Student: Which surface of the target does this antibody Fv cover? The target is a bacterial proteinase inhibitor I42 chagasin domain-containing protein.

Target sequence: MSVGVPGGYSGWSFDLTSEATGVFREALQGVVGVEYEPFAFATQVVEGVNYSFLAKARPVVPDPQLNVAQVHVFAPLPGQGSPKLEGIEVIQP

Starting antibody: VH: DVQLVESGGGLVQPGGSRKLSCSASGFTFSKYFMHWVRQAPEKGLEWVAYIFIGGVWKYYADTVKGRFTISRDDPKNTLFLQMTSLRSEDTAMYYCVRDSQDEYQSAMAFWGQGTTLTVSS VL: DIVMTQATSSVPVTPGESVSISCRSSKSVESMDGDTQLYWFLQRPGQSPQLLIYRVSNRASGVPDRFSGSGSGTAFTLTISRLEAEDVGVYYCMQGYALPLTFGAGTKLELK

Computed backbone of the complex, before any changes:
């Protein structure tokens, strides 16, 4: 796993750190009807950090069909705002 | 400026079919989850359907399951609701609604003006 | 389905007063991340619904600070301080945790 180079993402980490988990949770506060559980992430250092997460997506219904999503989050530098959800993409097999 | 414009309503016989459209502008449509929400005359709001990015994941209210199909055409910035086996209780104003993707635009912040469907003999 | 109950269907109001509107959910609407998915909308006569409050207490963009939301567990309140004539209409709560998304039946504010 490489640490981010300007313009490049790190490799995937499957060890969700407290920091990455916190960024994910804050960015997804407003998403309705579906629970997302991250299981991997990668980072890109910019003025802040771009995160790319892989997450299990569980619709909150009685008999859910689970899926995988790629979740993009921007985390600004400390004191420069809150993590922002940039997009959620369905990963198709 | 975000715009959502519904069309395709009107008068339909019971058992009939109708396809509603919602034209989107002012944002990158393909990056947003979308809903249909309806409101019967003099009644409250009822969520109808939800479609995710890419159009693969779709969810429906039990009242329309099996009869209605939500879909999207991302190159044309258009959301659809295909309705079949229409009943009088489907008579309502139908709203196209954008779901938020960030903390500033939390759930259902942008609504179209609606299109009216009347199902009557 | 999570049932959203607004016990009061209509409240006569006078500009300048403070008004509170209640909403109860039949089950928890808290996500596994601890976010309570409770929303308030205003529908003015002849208009589409407008989001006022998201996740219990956060004002949507452009919503005046006279609108505030509160609550926890399954009981929630929208408060309008110094009510203005333009605030009349029907107020709906909605839960965003479980599918189907569900609305309360609405509480109509109307001028006396």
């Amino acid at each position: 796993m490489s640490v981010g180079v300007p313009g490049g993402y790190s490799g995937w980490s499957f060890d969700l750190t407290s920091e990455a988990t916190g960024v994910f949770r804050e960015a997804l506060q407003g998403v309705v009807g579906v629970e997302y559980e991250p299981f991997a992430f990668a980072t890109q250092v910019v003025e802040g950090v771009n995160y790319s997460f892989l997450a299990k997506a569980r619709p909150v219904v009685p008999d859910p069909q689970l899926n995988v999503a790629q979740v993009h989050v921007f985390a600004p530098l400390p004191g420069q705002g809150s993590p922002k959800l940039e997009g959620i993409e369905v990963i198709q097999p | 400026d975000v715009q959502l414009v519904e069309s395709g309503g009107g008068l339909v016989q019971p058992g009939g079919s109708r396809k509603l459209s919602c034209s989107a502008s002012g944002f990158t449509f393909s990056k947003y989850f979308m809903h249909w929400v309806r409101q019967a005359p003099e009644k409250g709001l009822e969520w109808v359907a939800y479609i995710f990015i890419g159009g693969v994941w779709k969810y429906y209210a039990d009242t329309v399951k099996g009869r209605f199909t939500i879909s999207r055409d991302d190159p044309k910035n258009t959301l659809f609701l295909q309705m079949t086996s229409l009943r009088s209780e489907d008579t309502a104003m139908y709203y196209c609604v954008r779901d938020s993707q960030d903390e500033y635009q939390s759930a259902m912040a942008f609504w179209g003006q609606g299109t009216t469907l009347t199902v009557s003999s | 389905d999570i049932v959203m109950t607004q016990a009061t269907s209509s409240v006569p109001v006078t500009p300048g007063e403070s008004v509170s509107i209640s909403c109860r959910s039949s089950k928890s609407v808290e996500s596994m991340d601890g976010d309570t998915q409770l929303y308030w909308f205003l529908q003015r006569p002849g208009q589409s619904p407008q989001l006022l409050i998201y996740r219990v207490s956060n004002r949507a963009s452009g919503v005046p600070d006279r609108f505030s939301g509160s609550g926890s567990g399954t009981a929630f309140t929208l408060t309008i301080s110094r009510l203005e004539a333009e605030d009349v209409g029907v107020y709906y709560c909605m839960q965003g945790y479980a599918l189907p998304l569900t609305f309360g039946a609405g509480t109509k504010l109307e001028l006396k």

Tutor: It covers the end of a helix, the exposed stretch from Gln29 to Glu37, the loop carrying Val60 and Val61, and a strand surface that includes Leu85, Ile88 and Val90. Antibody residues are marked HC for heavy chain or LC for light chain, unmarked residues belong to the target, and numbering runs sequentially along each chain. The structures are computer models, and every effect on binding is predicted from them rather than measured.

Student: What happens with LC Asp35→Asn and LC Leu99→Glu together?

Tutor: The pair is predicted to weaken binding greatly. In the parent sequence, LC Asp35 rests against Gln29, while LC Leu99 sits against Gly33 and Val61 and shares a backbone hydrogen bond with Val60. The variant cannot be placed reliably, so its contacts are unknown. A charge in that nonpolar spot is a plausible cost, but the replacements are not separated.

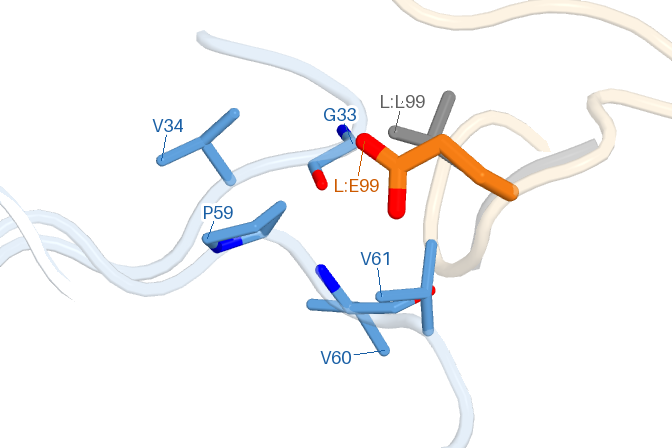
LC Leu99→Glu overlaid on the parent pose, with the old side chain gray, the new one orange, and target residues including Gly33, Val60 and Val61 blue. Here and below, any dashes link polar atoms that lie close in one sampled model; the text goes by what most predictions agree on, which may be fewer bonds.

Student: How about HC Phe33→Tyr with HC Trp57→Thr?

Tutor: This variant is predicted to weaken binding. HC Tyr33 trades phenylalanine's contact with Ile88 for a hydrogen bond to Tyr36. HC Trp57 covers Ala57, Asn67 and Val90 and hydrogen-bonds to Asn67, whereas threonine only grazes Asn67. The lost packing probably outweighs the gains, which include HC Tyr59 reaching Val61.

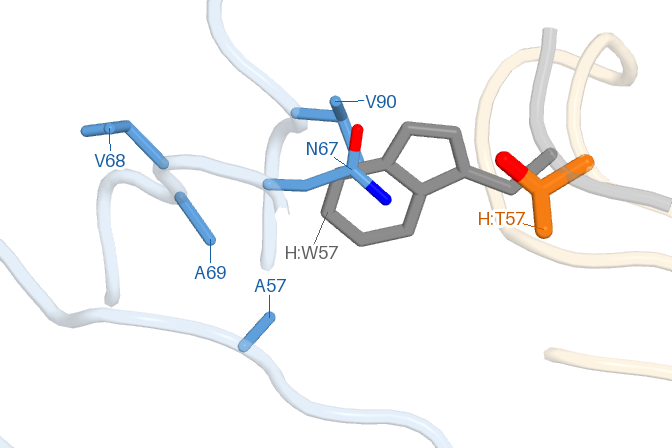
HC Trp57→Thr beside target Ala57, Asn67 and Val90.

Student: And HC Asp102→Tyr?

Tutor: Binding is predicted to weaken. The aspartate has no lasting target contact, and tyrosine adds one with Lys84, so the contacts alone do not explain this. Losing a negative charge near that lysine may matter.

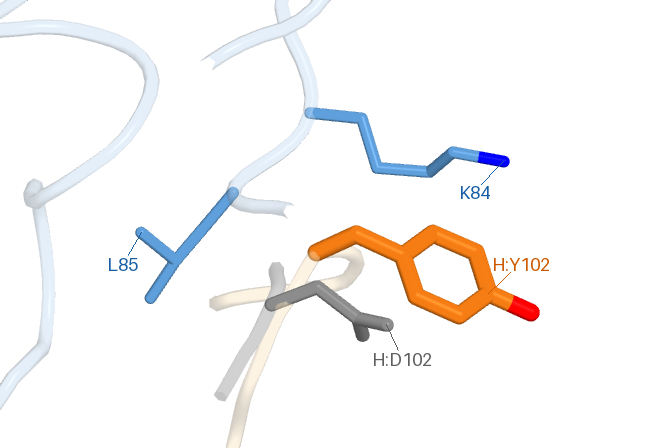
HC Asp102→Tyr near target Lys84 and Leu85.

Student: What do HC Glu103→Asp and LC Leu99→Ile do?

Tutor: They are predicted to weaken binding sharply. Shortening HC Glu103 removes only a faint touch on Ser82, and LC Ile99 keeps leucine's contacts, including the backbone bond to Val60. Branching closer to the backbone might fit less comfortably, but nothing in the contacts accounts for so large a loss.

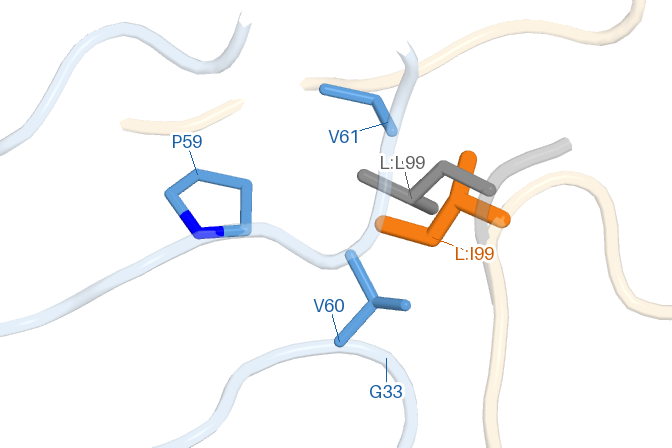
LC Leu99→Ile with target Gly33, Val60 and Val61.

Student: What about HC Glu103→Tyr plus LC Met32→Arg?

Tutor: Together they are predicted to weaken binding. HC Tyr103 reaches Gln29. LC Met32 lies along Glu35 and Glu37, and arginine forms salt bridges to both while keeping the backbone hydrogen bond to Glu35. However, it brings positive charge close to Arg58, and LC Tyr97 loses its hydrogen bond to Glu35. Those costs may exceed the benefit of the salt bridges.

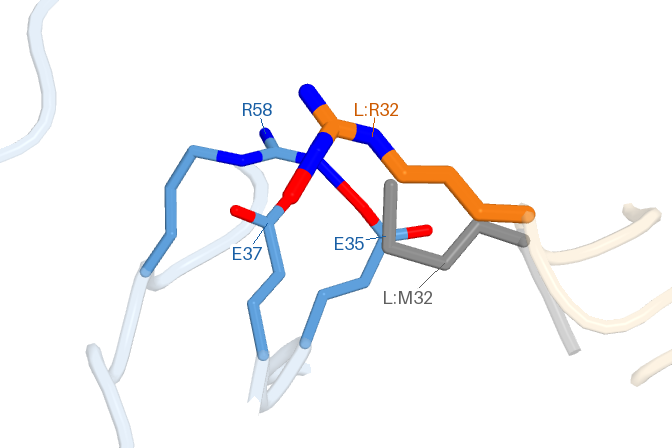
LC Met32→Arg among target Glu35, Glu37 and Arg58.

Student: How does HC Phe33→Ala fare?

Tutor: It is predicted to weaken binding. Alanine cannot reach Ile88, and the neighbors rearrange: HC Phe52 gains Tyr36 and Val90, HC Trp57 exchanges Val90 for Val34, and HC Tyr50 loses its hydrogen bond to the Val32 backbone. The ring seems both to contact the target and to support nearby aromatics.

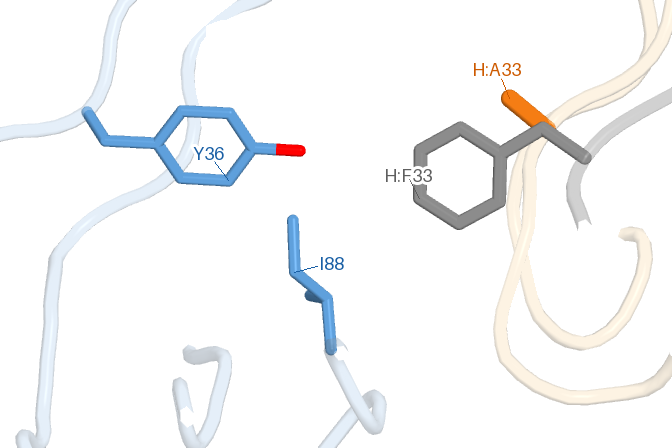
HC Phe33→Ala beside target Tyr36 and Ile88.

Student: And LC Ala98→Ile?

Tutor: That replacement is predicted to weaken binding severely. Alanine sits against Val60, and with isoleucine no dependable bound arrangement emerges. There may be room for only a small side chain.

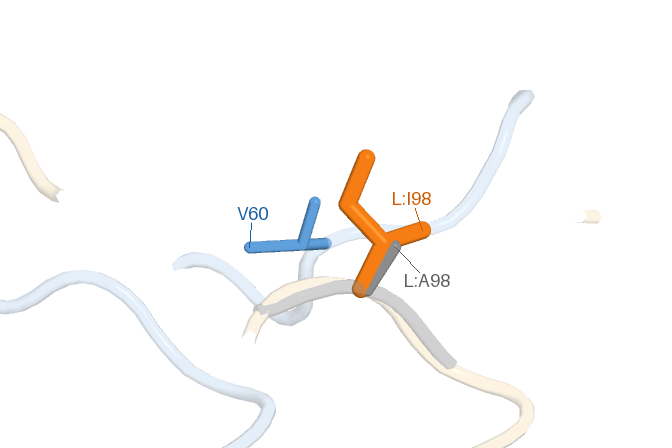
LC Ala98→Ile overlaid on the parent pose, next to target Val60.

Student: What does LC Leu99→Pro do?

Tutor: Binding is predicted to weaken greatly. The variant's placement is uncertain, but proline lacks a backbone NH and restricts loop shape. It could therefore disrupt the backbone pairing with Val60, as well as leucine's fit against Gly33 and Val61.

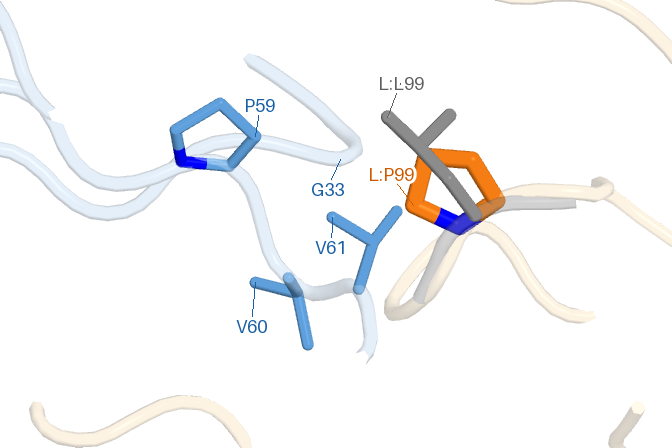
LC Leu99→Pro with target Gly33, Val60 and Val61.

Student: How about HC Gln105→Lys?

Tutor: This is predicted to strengthen binding, and the variant becomes the parent sequence. Glutamine makes no consistent contact, whereas lysine lies against Gln29 and hydrogen-bonds to the Glu26 backbone. Its long, positively charged side chain probably suits the carbonyls at the helix end. Elsewhere, HC Ile53 gains Leu85 and HC Tyr59 gains Val34, although LC Gln37 and LC Arg55 lose hydrogen bonds to Gln29.

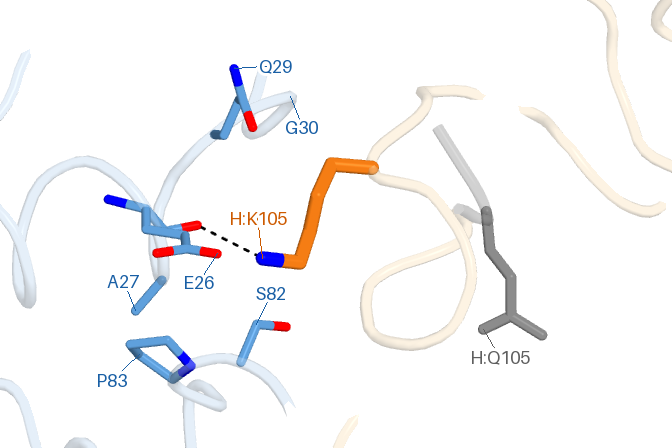
HC Gln105→Lys near target Glu26, Gln29 and Ser82, with the old binder overlaid on the new pose.

Student: On that parent sequence, what does HC Asp102→Asn do?

Tutor: It is predicted to weaken binding. Aspartate only brushes Lys84, while asparagine hydrogen-bonds to the Leu85 backbone, but the new contacts of HC Ile53 and HC Tyr59 disappear. Both tyrosine and asparagine remove the charge here, which suggests that a loose attraction to Lys84 is useful.

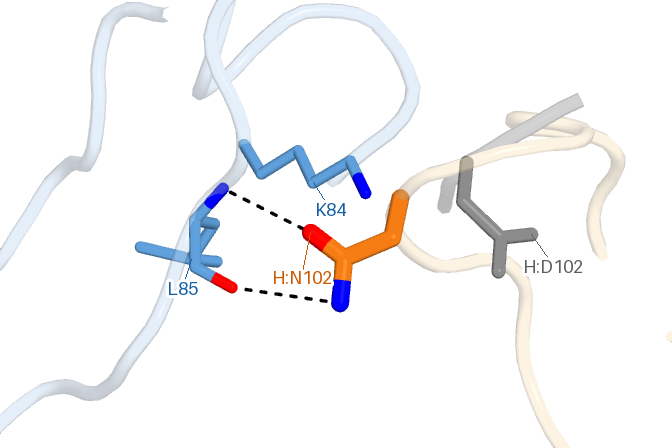
HC Asp102→Asn near target Lys84 and Leu85.

Student: What about HC Ile53→Leu with LC Asp35→Asn?

Tutor: The pair is predicted to strengthen binding, so both join HC Lys105 in the parent sequence. At HC position 53, contact moves from Leu85 to Gly87. LC Asn35 rests against Gln29, where aspartate makes a hydrogen bond in the preceding parent. LC Gln37 regains its bond to the Gln29 backbone, while HC Lys105 loses its bond to Glu26. Neither replacement can be credited alone, but asparagine is tolerated here, which casts suspicion on LC Glu99 in the first variant.

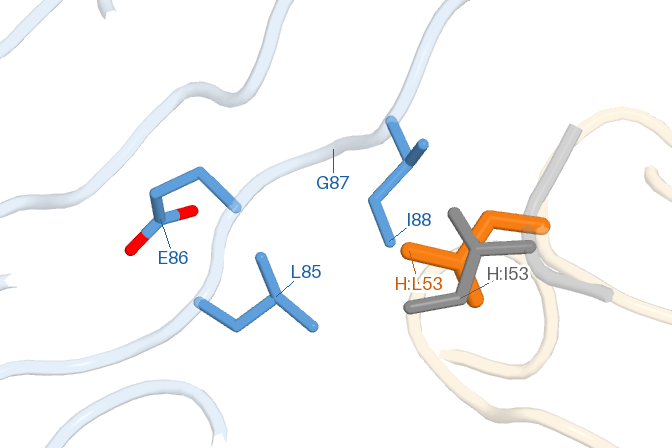
HC Ile53→Leu along target Leu85, Gly87 and Ile88.

Student: And HC Gln101→Val?

Tutor: Valine is predicted to weaken binding. Both side chains touch Leu85, and LC Arg55 even recovers a hydrogen bond to Gln29, so the contacts leave this result unexplained.

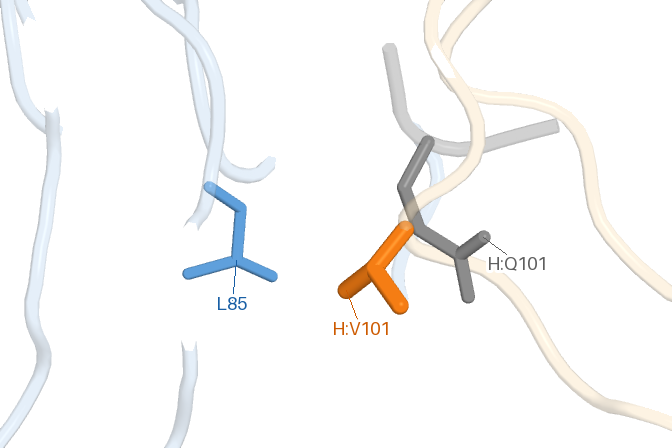
HC Gln101→Val beside target Leu85.

Student: What follows from HC Lys105→Gly?

Tutor: Binding is predicted to weaken. In the current parent sequence, lysine lies across Glu26, Ala27 and Gln29 and hydrogen-bonds to Ser82 and the Pro83 backbone. Glycine merely skims Gly30, and HC contacts with Val31, Tyr36 and Gly87 also vanish. Lysine's value apparently lies in bridging the helix and the neighboring loop.

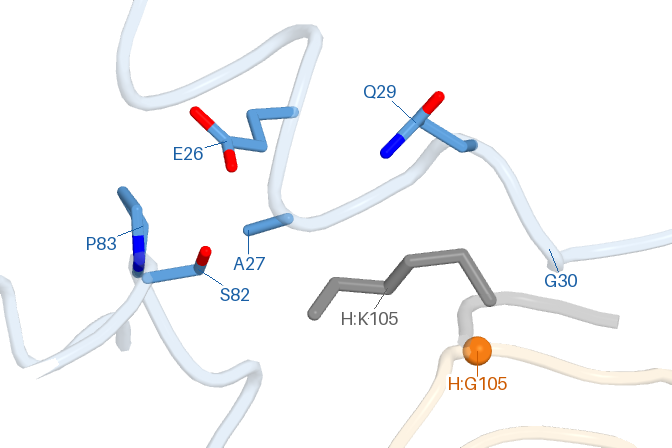
HC Lys105→Gly with target Glu26, Gln29, Ser82 and Pro83.

Student: How do LC Met32→Ser and LC Tyr97→Arg fare?

Tutor: They are predicted to weaken binding substantially. Serine keeps the backbone hydrogen bond to Glu35 but gives up methionine's packing against Glu35 and Glu37. LC Arg97 still touches Val60, but a salt bridge replaces tyrosine's packing and hydrogen bond with Glu35. LC Asn35 also leaves Gln29. Either replacement could contribute.

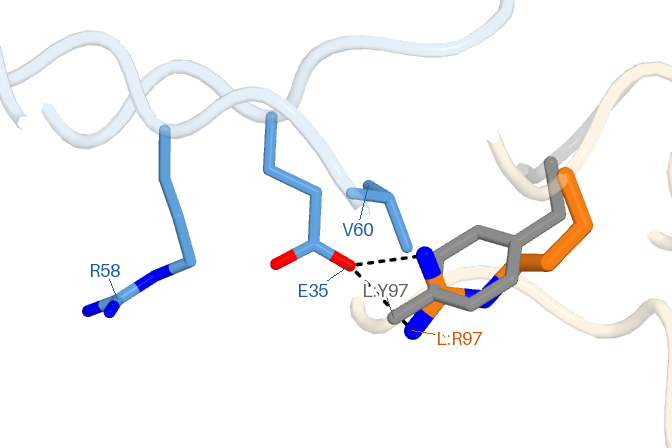
LC Tyr97→Arg in the paired variant, with target Glu35, Arg58 and Val60.

Student: And LC Tyr97→Arg alone?

Tutor: By itself it is predicted to weaken binding greatly. The salt bridge forms again, yet HC Tyr50 loses packing with Val32, HC Trp57 loses Tyr36, and HC Leu53 shifts from Gly87 to Ile88. Charge pairing seems a poor substitute for a ring that fits against Glu35 and Val60 while offering a hydrogen bond.

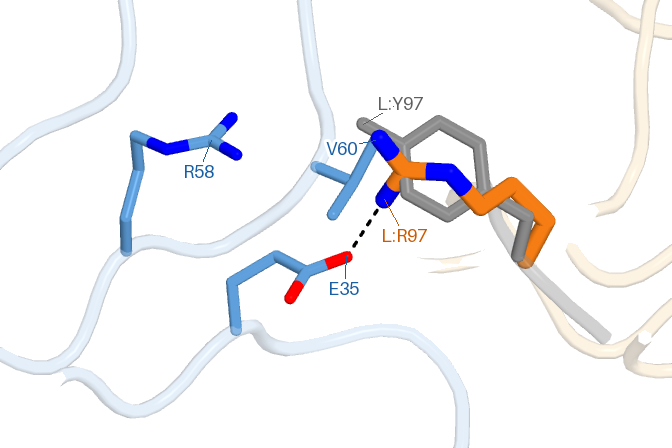
LC Tyr97→Arg alone, with target Glu35, Arg58 and Val60.

Student: What if HC Trp57→Phe accompanies LC Tyr97→Arg?

Tutor: That combination is also predicted to weaken binding sharply. Phenylalanine retains Ala57, Asn67 and Val90, while contact with Tyr36 passes to HC Phe52. LC Arg97 pairs with Glu35 but sits near the like-charged Arg58. HC Ala107 loses Val32, and the hold on Gln29 loosens. Since the arginine alone causes a large loss, phenylalanine's own effect is unclear.

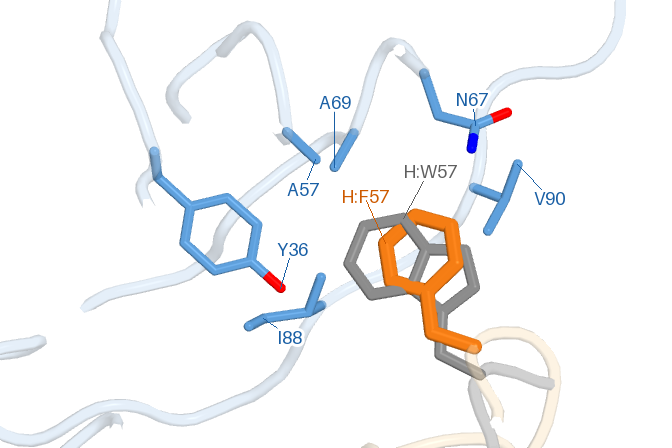
HC Trp57→Phe among target Tyr36, Ala57, Asn67 and Val90.

Student: What about HC Ala107→Ile with LC Met32→Lys?

Tutor: Binding is predicted to weaken greatly. Isoleucine touches Val32 just as alanine does, adding bulk without a new partner. LC Lys32 forms a salt bridge with Glu37 but loses the backbone bond to Glu35 and approaches Arg58. Elsewhere, the HC gains Ile88 and Gln92 contacts but loses others at Ala27, Val31 and Tyr36. Crowding, repulsion or both could be responsible.

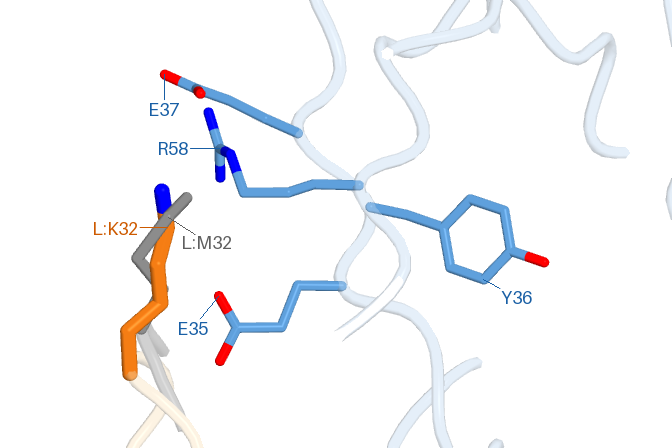
LC Met32→Lys near target Glu35, Glu37 and Arg58.

Student: Which design comes out best overall?

Tutor: The one carrying HC Ile53→Leu, HC Gln105→Lys and LC Asp35→Asn, which together are predicted to strengthen binding greatly over the start.

Final antibody: VH: DVQLVESGGGLVQPGGSRKLSCSASGFTFSKYFMHWVRQAPEKGLEWVAYIFLGGVWKYYADTVKGRFTISRDDPKNTLFLQMTSLRSEDTAMYYCVRDSQDEYKSAMAFWGQGTTLTVSS VL: DIVMTQATSSVPVTPGESVSISCRSSKSVESMDGNTQLYWFLQRPGQSPQLLIYRVSNRASGVPDRFSGSGSGTAFTLTISRLEAEDVGVYYCMQGYALPLTFGAGTKLELK

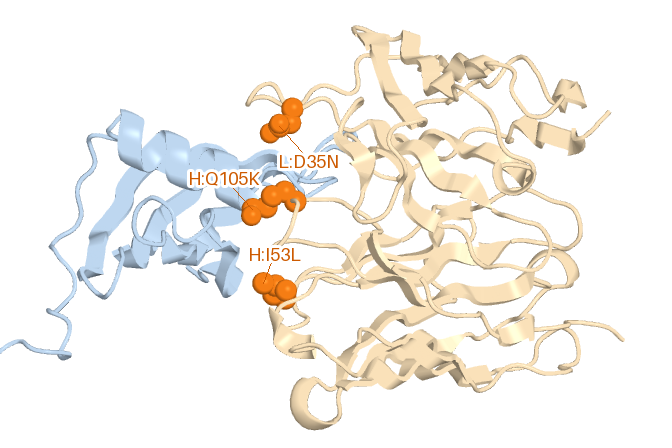
The whole final complex, with the target pale blue, the binder pale orange and the changed side chains as orange spheres.

Student: So what does this target want from a binder?

Tutor: The predictions favor a close, mostly nonpolar fit, with LC Gly96 and LC Leu99 making backbone bonds to Gly33 and Val60. Around Val60, they prefer aromatic LC Tyr97, small LC Ala98 and leucine at LC position 99. Over the strands, they favor the large rings of HC Phe33 and probably HC Trp57, with HC Gln101 against Leu85.

Charge appears useful at HC Lys105, by the helix end, and HC Asp102, near Lys84. HC Leu53 and LC Asn35 are favored as a pair.

The predictions discourage proline at LC position 99, bulk at LC position 98, and stripping the side chains from HC Phe33 or HC Lys105. They also discourage positive charge facing Glu35 and Glu37, perhaps because Arg58 lies alongside. Every variant that forms a salt bridge there is predicted to bind more weakly than its parent sequence with neutral LC Met32 and LC Tyr97.